# Designing a nanobody against an ABM domain protein

The starting design is a nanobody (VHH) that sits against an ABM domain-containing protein from Gammaproteobacteria, gripping it with its CDR2 and CDR3 loops.

Target sequence: MGKESIQLVVDFDIHELDTFLSVAQACSDYVASNEAGTLNYDWYIAPDKKSGKLLETYENQQALETHLLGPVFTEIGPQFKKSIRWQAFQSFGELPPLFHELLGAIPNENWPTAAIKLRG

Starting nanobody: QVQLVESGGGLVQAGGSLRLSCAVSGRTFSDYNFGWFRQAPGKEREFVAGIYANGGNTYVADSAKGRFTISRDNAKNSVYLQMDSLKPEDTALYYCAAYDSRSALYVHVPADYDYWGQGTQVTVSS

Co-folded model of the target and the binder:
Amino acid sequence: MGKESIQLVVDFDIHELDTFLSVAQACSDYVASNEAGTLNYDWYIAPDKKSGKLLETYENQQALETHLLGPVFTEIGPQFKKSIRWQAFQSFGELPPLFHELLGAIPNENWPTAAIKLRG
Amino acid sequence: QVQLVESGGGLVQAGGSLRLSCAVSGRTFSDYNFGWFRQAPGKEREFVAGIYANGGNTYVADSAKGRFTISRDNAKNSVYLQMDSLKPEDTALYYCAAYDSRSALYVHVPADYDYWGQGTQVTVSS
């Protein structure tokens, strides 16, 4: 298991704002209460409210795996329905094998190694 | 609209093999992720294997890993589940399911699937 943090930036389009905001809040509430290893889970919206970014930080590979198999995807995420469409993501850090097995059709790019880190 | 029709189920001895097929009608086959799910009597439906639209990456549940292989043929609008080394515990009604690849990120979540077939029975005798 890798011990370094992993960051994700996930891009999406917003088709139904109110549903998106409601479900995104539920995801964040669950994460805040139940996923101590998820260090950041912040939703950003472009000024025109037609697109957004989800910024995620996991303390290690195991924290990311816990999130991937957890209720955010299995119970809450399906409530998005068609309010958003996932477009792309970038990841930073060494991804766990499970992530590659679950990686979808969405364009993605991994940057596994930091050349320079502020802390360590 | 998307319609899914499974076939290839049947009775097989433990250790044997079966290949399930899922014929998909509709104009957007290549945009869809597909999954195979199964349900034994008295149990909840469970994920077996999934295949993504782009690149054809796959994810197989732990109970089937190493034994089952999911594949797709975009030219024939078909999805397959090759099941080897079958066990009595694999006895179930097997469903093919689909959802638009941009509607959800991962193939293992049943609630994200919009379209479901009627199922094909697999029975594995000991």
């Amino acid at each position: 298991m890798g011990k370094e943090s992993i960051q994700l930036v996930v891009d999406f389009d917003i088709h139904e704002l109110d549903t998106f905001l409601s479900v995104a809040q539920a995801c964040s509430d669950y994460v805040a209460s139940n996923e101590a290893g998820t260090l950041n889970y912040d939703w950003y919206i472009a000024p025109d409210k037609k697109s957004g970014k989800l910024l995620e930080t996991y303390e290690n590979q195991q924290a990311l795996e816990t999130h991937l198999l957890g209720p955010v995807f299995t119970e809450i995420g399906p409530q998005f329905k068609k309010s958003i469409r996932w477009q792309a993501f970038q990841s930073f850090g060494e991804l766990p094998p499970l992530f590659h097995e679950l990686l979808g059709a969405i364009p993605n790019e991994n940057w596994p190694t930091a050349a320079i880190k502020l802390r360590g | 609209q998307v319609q899914l029709v499974e076939s290839g189920g049947g009775l097989v001895q433990a250790g044997g093999s079966l290949r399930l097929s899922c014929a998909v009608s509709g104009r957007t086959f290549s945009d869809y992720n597909f999954g195979w799910f199964r349900q034994a009597p008295g149990k909840e439906r469970e994920f077996v294997a999934g295949i993504y639209a782009n690149g054809g990456n796959t994810y197989v549940a732990d109970s089937a890993k190493g034994r089952f292989t999911i594949s797709r043929d975009n030219a024939k609008n078909s999805v397959y589940l090759q099941m080897d080394s079958l066990k009595p515990e694999d006895t179930a009604l097997y469903y093919c399911a689909a959802y638009d690849s941009r509607s959800a990120l991962y193939v293992h979540v049943p609630a994200d699937y919009d379209y479901w077939g009627q199922g094909t029975q697999v029975t594995v005798s000991s």

Residues are numbered sequentially along each chain, not by an antibody scheme, and belong to the nanobody unless marked as the target's. In CDR2, Y52, N54 and Y59 meet the target's E101 to A105 stretch. In CDR3, D100 and R102 face a target strand at R85, while L105 and Y106 rest on a hydrophobic patch around target F73. Further along, V109 touches target T74, and A111 and D112 touch target P78.

All structures and outcomes here come from computation, not from experiment. Each design is built from, and compared with, the best one so far, called the incumbent.

1. Does Y52M/D112M sacrifice binding strength? Result: Yes, predicted strength falls sharply. Y52 hydrogen bonds to the backbone of target L102 and packs along target L102 to G104, while D112 rests on target P78. Methionine lacks tyrosine's ring and hydroxyl, which may matter, but this design has no reliable pose from which to read new contacts.

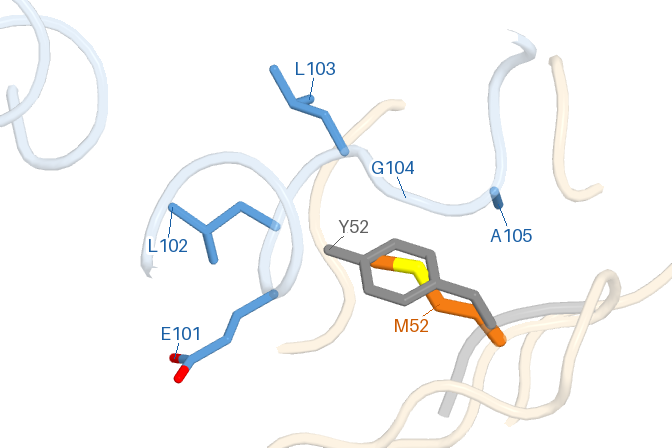
Y52M beside target E101 to A105, with the old side chain gray, the new one orange and target residues blue. Here and below, any dashes link polar atoms that lie close in one sampled model; the text counts only contacts that most of the models share.

2. Is the nanobody a worse binder after L105V/A111V? Result: No, it is predicted to bind about the same. The shorter V105 keeps target F73 and W86 but no longer reaches target I106. V111 packs against target P78 as alanine does. The starting design remains the incumbent.

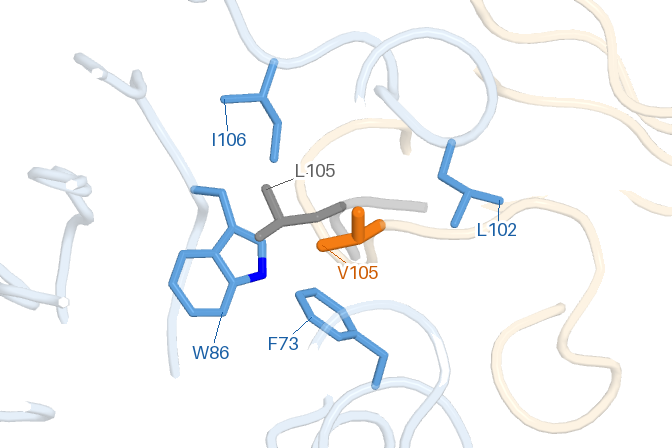
L105V with target F73, W86, L102 and I106.

3. Is A53S/L105F beneficial, detrimental or neutral? Result: Beneficial, the prediction says. F105 keeps leucine's contacts with target F73, W86 and I106 and adds target F89, while R102 gains packing on target W86. Position 53 in CDR2 only grazes target A105 either way. A larger ring filling an aromatic pocket is the likelier explanation, though the substitutions are not separated. Both carry forward.

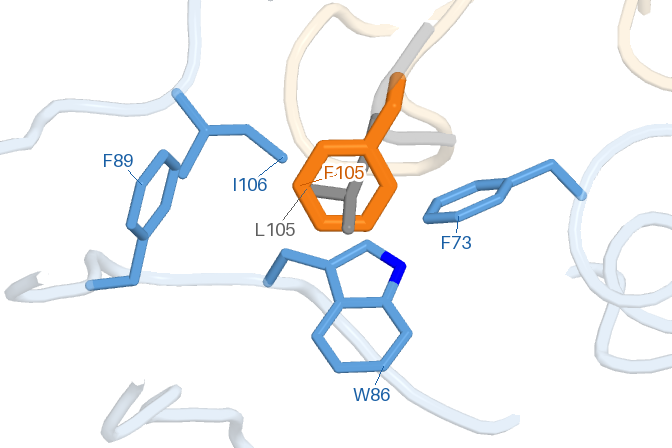
L105F with target F73, W86, F89 and I106.

4. Is there any binding benefit from G56V/R102Q? Result: Yes, a predicted benefit. R102 holds a positive charge close to target R85. Neutral Q102 hydrogen bonds to that arginine instead, keeps the bonds to target Q87 and the W86 backbone, and adds a second to that backbone, although packing on target W86 and P107 goes. Relief of charge repulsion plausibly helps. V56 makes no lasting contact, but could act indirectly: nearby N57 gains target A105 as Y52 loses target G104. This is the new incumbent.

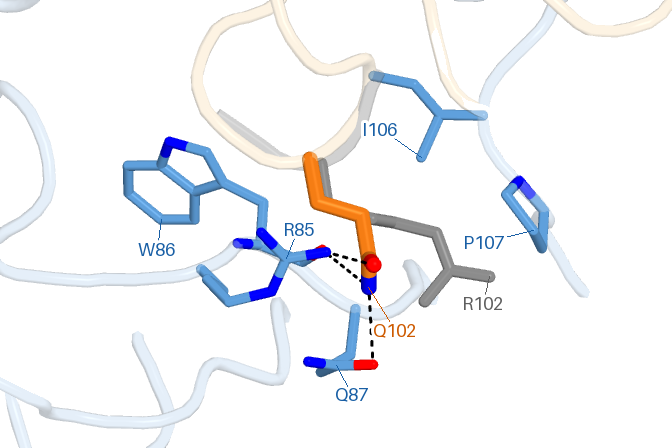
R102Q with target R85, W86, Q87, I106 and P107.

5. How does N57R/F105Y affect the thermodynamic favorability of binding? Result: It is predicted to go down steeply. In the incumbent, N57 lies against target A105, and F105 sits among target F73, W86, F89, L103 and I106. Tyrosine would bring a hydroxyl into that greasy pocket, and arginine adds bulk and charge to CDR2. With no dependable pose, either could be responsible.

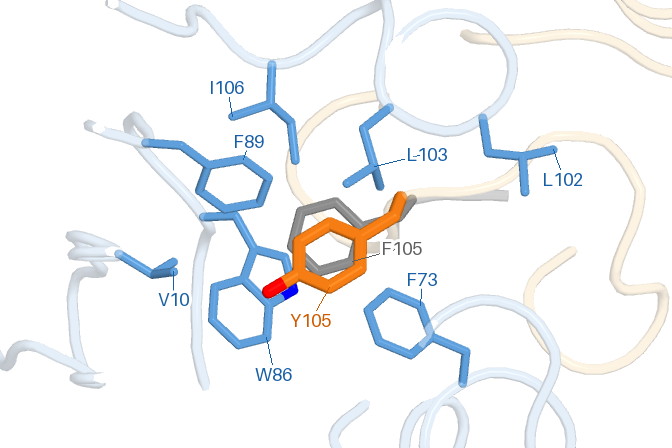
F105Y with target V10, F73, W86, F89, L102, L103 and I106.

6. Does A104S/Y106L give up binding strength? Result: Yes, a great deal of predicted strength. In the incumbent, Y106 packs on target F73, L102 and L103 and hydrogen bonds to the backbone of target L68. Leucine keeps those packing partners but cannot make the bond, the probable cost. Position 104 just brushes target W86 before and after, and a new salt bridge from K65 to target E101 does not rescue the design.

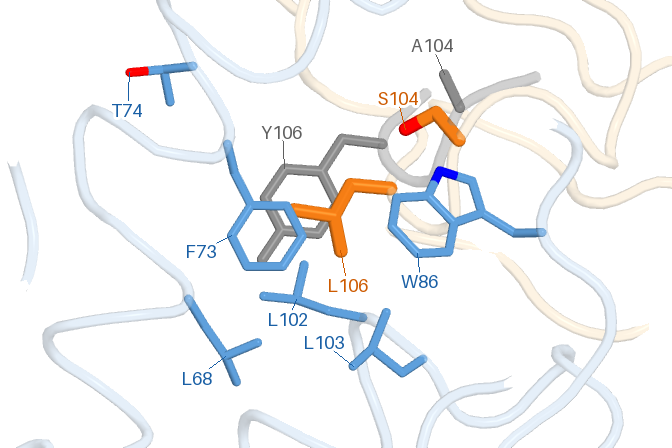
Y106L and A104S with target L68, F73, T74, W86, L102 and L103.

7. Does N54H/F105E leave a worse binder than the incumbent? Result: Yes, it is expected to bind far worse. N54 by now only skims target A105, whereas F105 fills the hydrophobic pocket. Burying glutamate's charge there should be expensive, though that is chemical reasoning alone, since no trustworthy pose emerges.

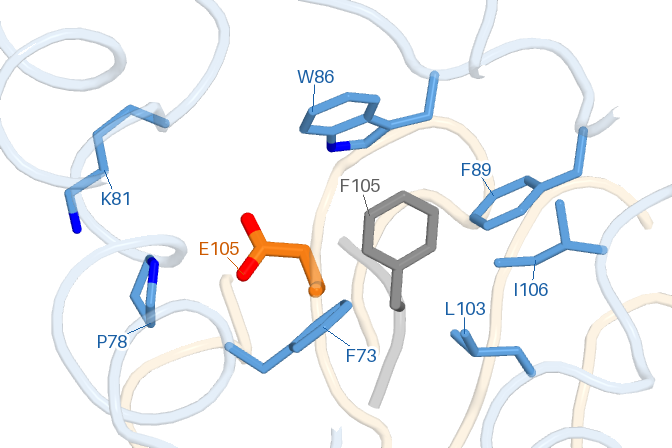
F105E laid onto the incumbent's pose, with target F73, P78, K81, W86, F89, L103 and I106.

8. Which label fits A111P/D112N: beneficial, detrimental or neutral? Result: Beneficial, as modelled. P111 packs on target P78 just as alanine does, and N112 touches it less than aspartate does, so the contacts do not explain the gain. Proline may stiffen CDR3 in a useful shape, or removing the charge may help. Both substitutions join the incumbent.

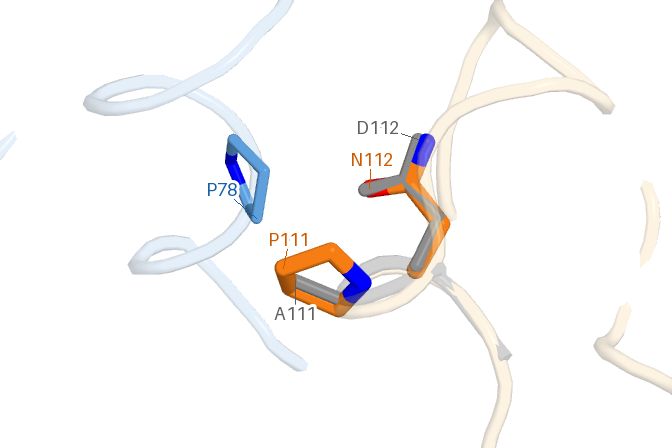
A111P and D112N with target P78.

9. Does binding gain anything from Q102L/N112T? Result: Nothing, and the pair is a large predicted liability. Leucine at 102 packs on target R85 and W86 and keeps the backbone pairing with the latter, but forfeits glutamine's side-chain hydrogen bonds to all of target R85, W86 and Q87. T112 stays marginal, and P111 loses target P78. Hydrophobic packing seems a poor substitute along this strand.

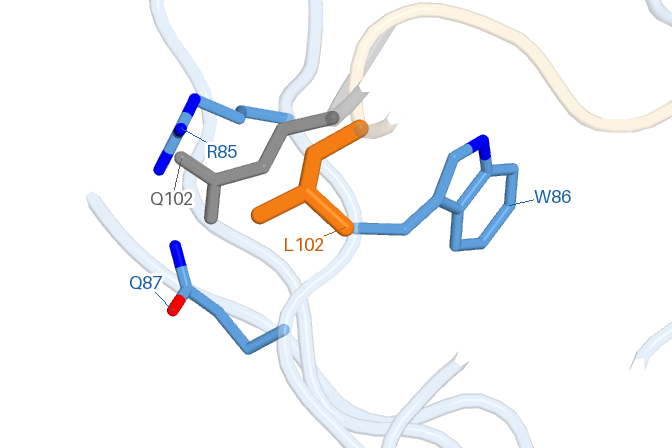
Q102L with target R85, W86 and Q87.

10. What happens to the favorability of binding with Q102L/N112D? Result: It drops a long way in the prediction. Leucine again gives up glutamine's hydrogen bonds. The restored D112 packs on target P78 and bonds through its backbone to target K81. D114 switches its salt bridge from target K82 to K81, and N57 bonds to the backbone of target H100. Two large losses with different residues at 112 point toward Q102L.

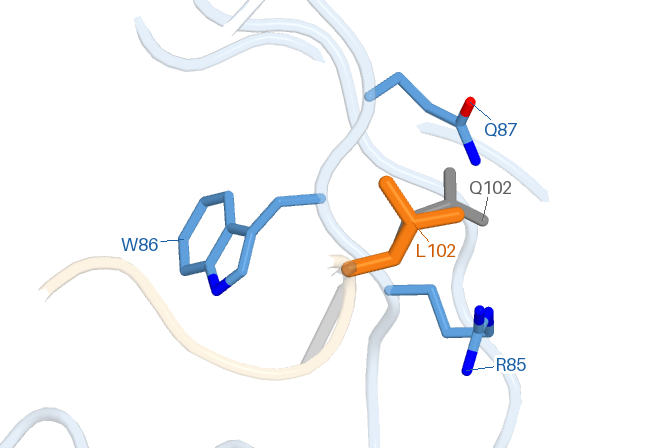
Q102L beside the target strand residues R85, W86 and Q87.

11. Is binding strength sacrificed with Q102N/N112D? Result: Yes, the computed loss is large. Asparagine, one carbon shorter than glutamine, still bonds to target R85 and the W86 backbone but misses target Q87. D112 has no steady contact. CDR2 changes too: Y52 and Y59 lose their contacts with target L102, and N57 trades target A105 for a bond to the target H100 backbone. Reach at 102 may matter as well as polarity.

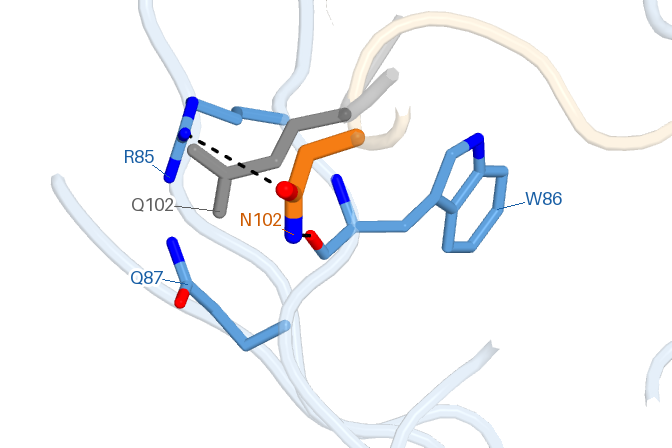
Q102N with target R85, W86 and Q87.

12. Is the nanobody worse off after N57Q/N112W? Result: Yes, it is predicted to bind much worse. Q57 packs on target A105 as asparagine does. W112 replaces a glancing contact with packing on target F73, G77 and P78 and a hydrogen bond to the target F73 backbone. The contacts do not account for the loss, and they show that a larger interface need not be a better one.

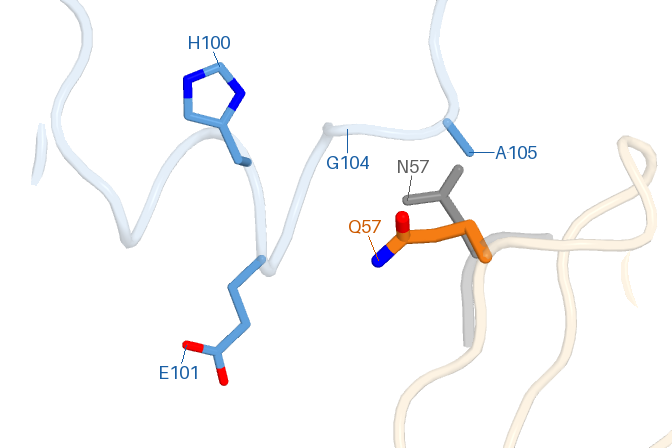
N57Q with target H100, E101, G104 and A105.

13. Should F105V/V109H be called beneficial, detrimental or neutral? Result: Strongly detrimental, by prediction. Valine is too small to fill the pocket as F105 does, and histidine puts a polar ring where V109 meets target T74. No convincing pose is found. Valine at 105 is tolerated in design 2, but there it replaces leucine and has a different partner substitution, so it may not be the whole cause.

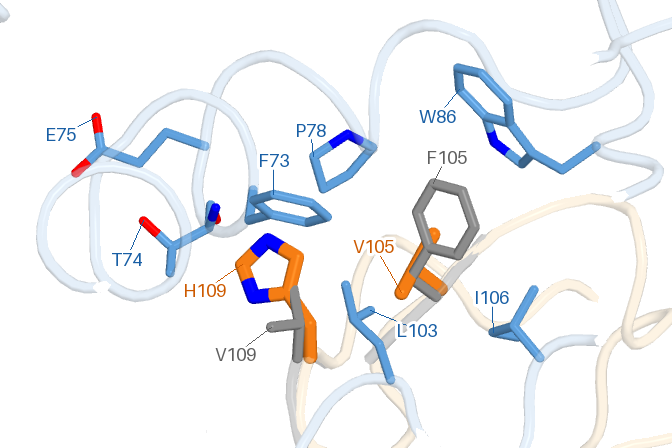
F105V and V109H with target F73, T74, E75, P78, W86, L103 and I106.

14. Any binding benefit from Y59F/F105N? Result: None, they are predicted to be a heavy liability. Of phenylalanine's five pocket partners, small, polar N105 keeps only target L103. F59 holds target E101 but loses target L102. Y52, N54 and N57 pick up target G104, with N57 leaving target A105. The vacated pocket is the most plausible cause.

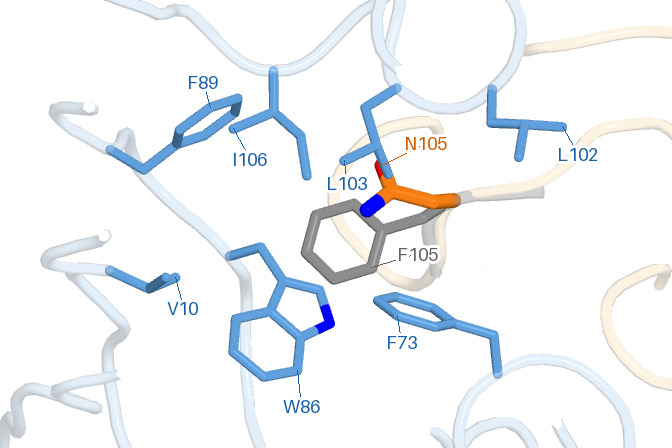
F105N with target V10, F73, W86, F89, L102, L103 and I106.

15. How is the favorability of binding affected by Q102I/P111L? Result: It goes down in the model. Isoleucine keeps the packing on target R85 and the backbone pairing with target W86, but has no side-chain hydrogen bonds to offer. L111 still packs on target P78, while D114 loses its salt bridge to target K82. As with every replacement of Q102, the bond to target Q87 disappears.

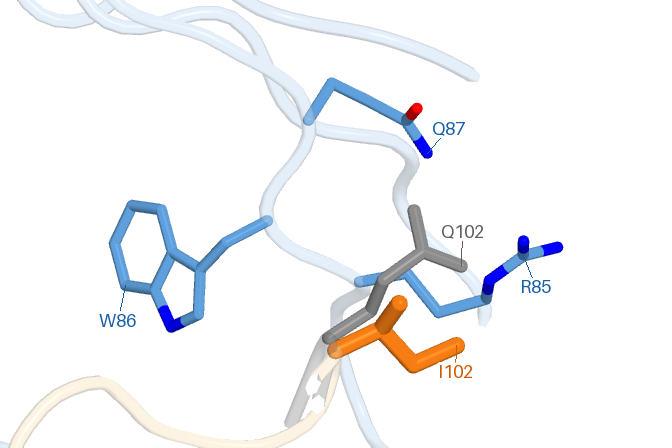
Q102I with target R85, W86 and Q87.

16. Does N57F/S103V cost binding strength? Result: Yes, predicted strength declines. F57 covers target G104 as well as A105. V103 brushes target I84 and R85 in addition to serine's light contacts with target K81 and W86. Meanwhile Y59 loses target E101 and D114 loses target K82, so the added bulk may disturb more useful contacts than it creates.

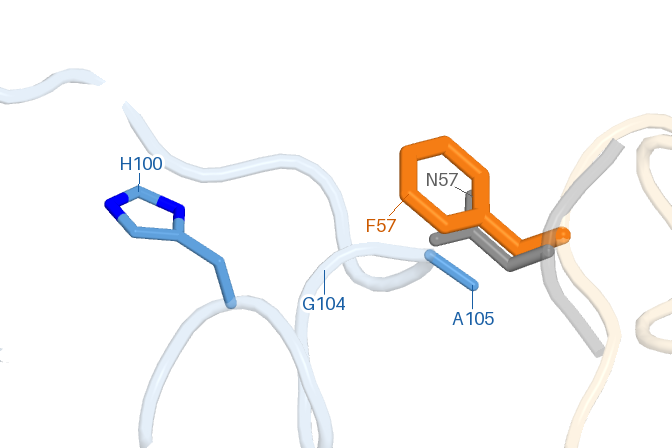
N57F with target H100, G104 and A105.

17. Does the nanobody bind worse than the incumbent after Y106L/V109H? Result: Yes, far worse according to the prediction. L106 keeps target F73 and L102 but loses target L103 and the bond to the target L68 backbone. Y59 also loses target L102. H109 keeps target T74, bonds to its backbone and reaches target P78, apparently without compensating. The echo of design 6 implicates the missing tyrosine.

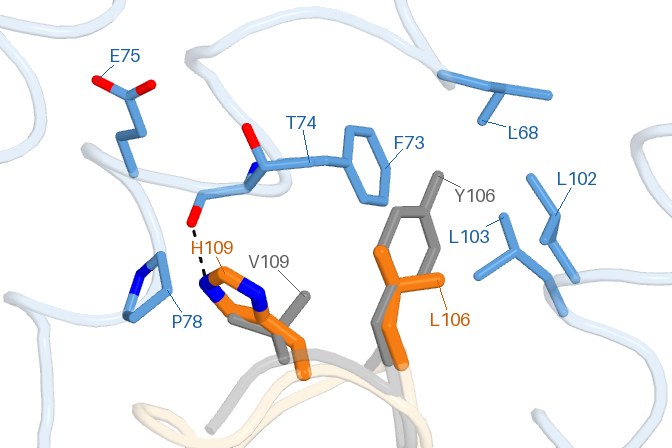
Y106L and V109H with target L68, F73, T74, E75, P78, L102 and L103.

The best overall is design 8, which carries A53S/G56V/R102Q/L105F/A111P/D112N. It has a confidently modelled interface and is predicted to bind far better than the start.

Final nanobody: QVQLVESGGGLVQAGGSLRLSCAVSGRTFSDYNFGWFRQAPGKEREFVAGIYSNGVNTYVADSAKGRFTISRDNAKNSVYLQMDSLKPEDTALYYCAAYDSQSAFYVHVPPNYDYWGQGTQVTVSS

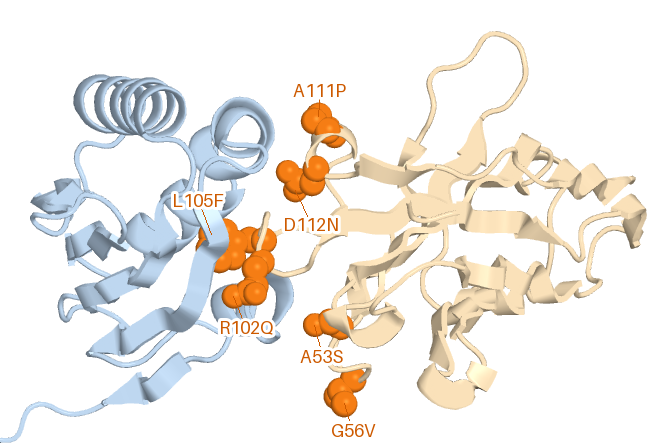
The final complex, with the target pale blue, the nanobody pale orange and side chains that differ from the start as orange spheres.

So what does this target want from a binder? Because substitutions come in pairs, the answer is an inference, but the predictions favor three CDR3 anchors. Position 105 suits phenylalanine, filling the pocket of target F73, W86, F89, L103 and I106. Position 106 suits tyrosine, which packs beside it and bonds to the target L68 backbone. Position 102 suits glutamine, neutral and long enough to hydrogen bond across target R85, W86 and Q87.

Around these, the favored design keeps Y52, N57 and Y59 against the target's E101 to A105 stretch, and compact V109 and P111 on target T74 and P78. D100 and D114 form salt bridges with target R85 and K82.

The predictions argue against polar or charged side chains at 105, leucine at 106, and positive, shorter or purely hydrophobic side chains at 102. They also discourage bulk at 57 or 112 simply for the sake of more contact.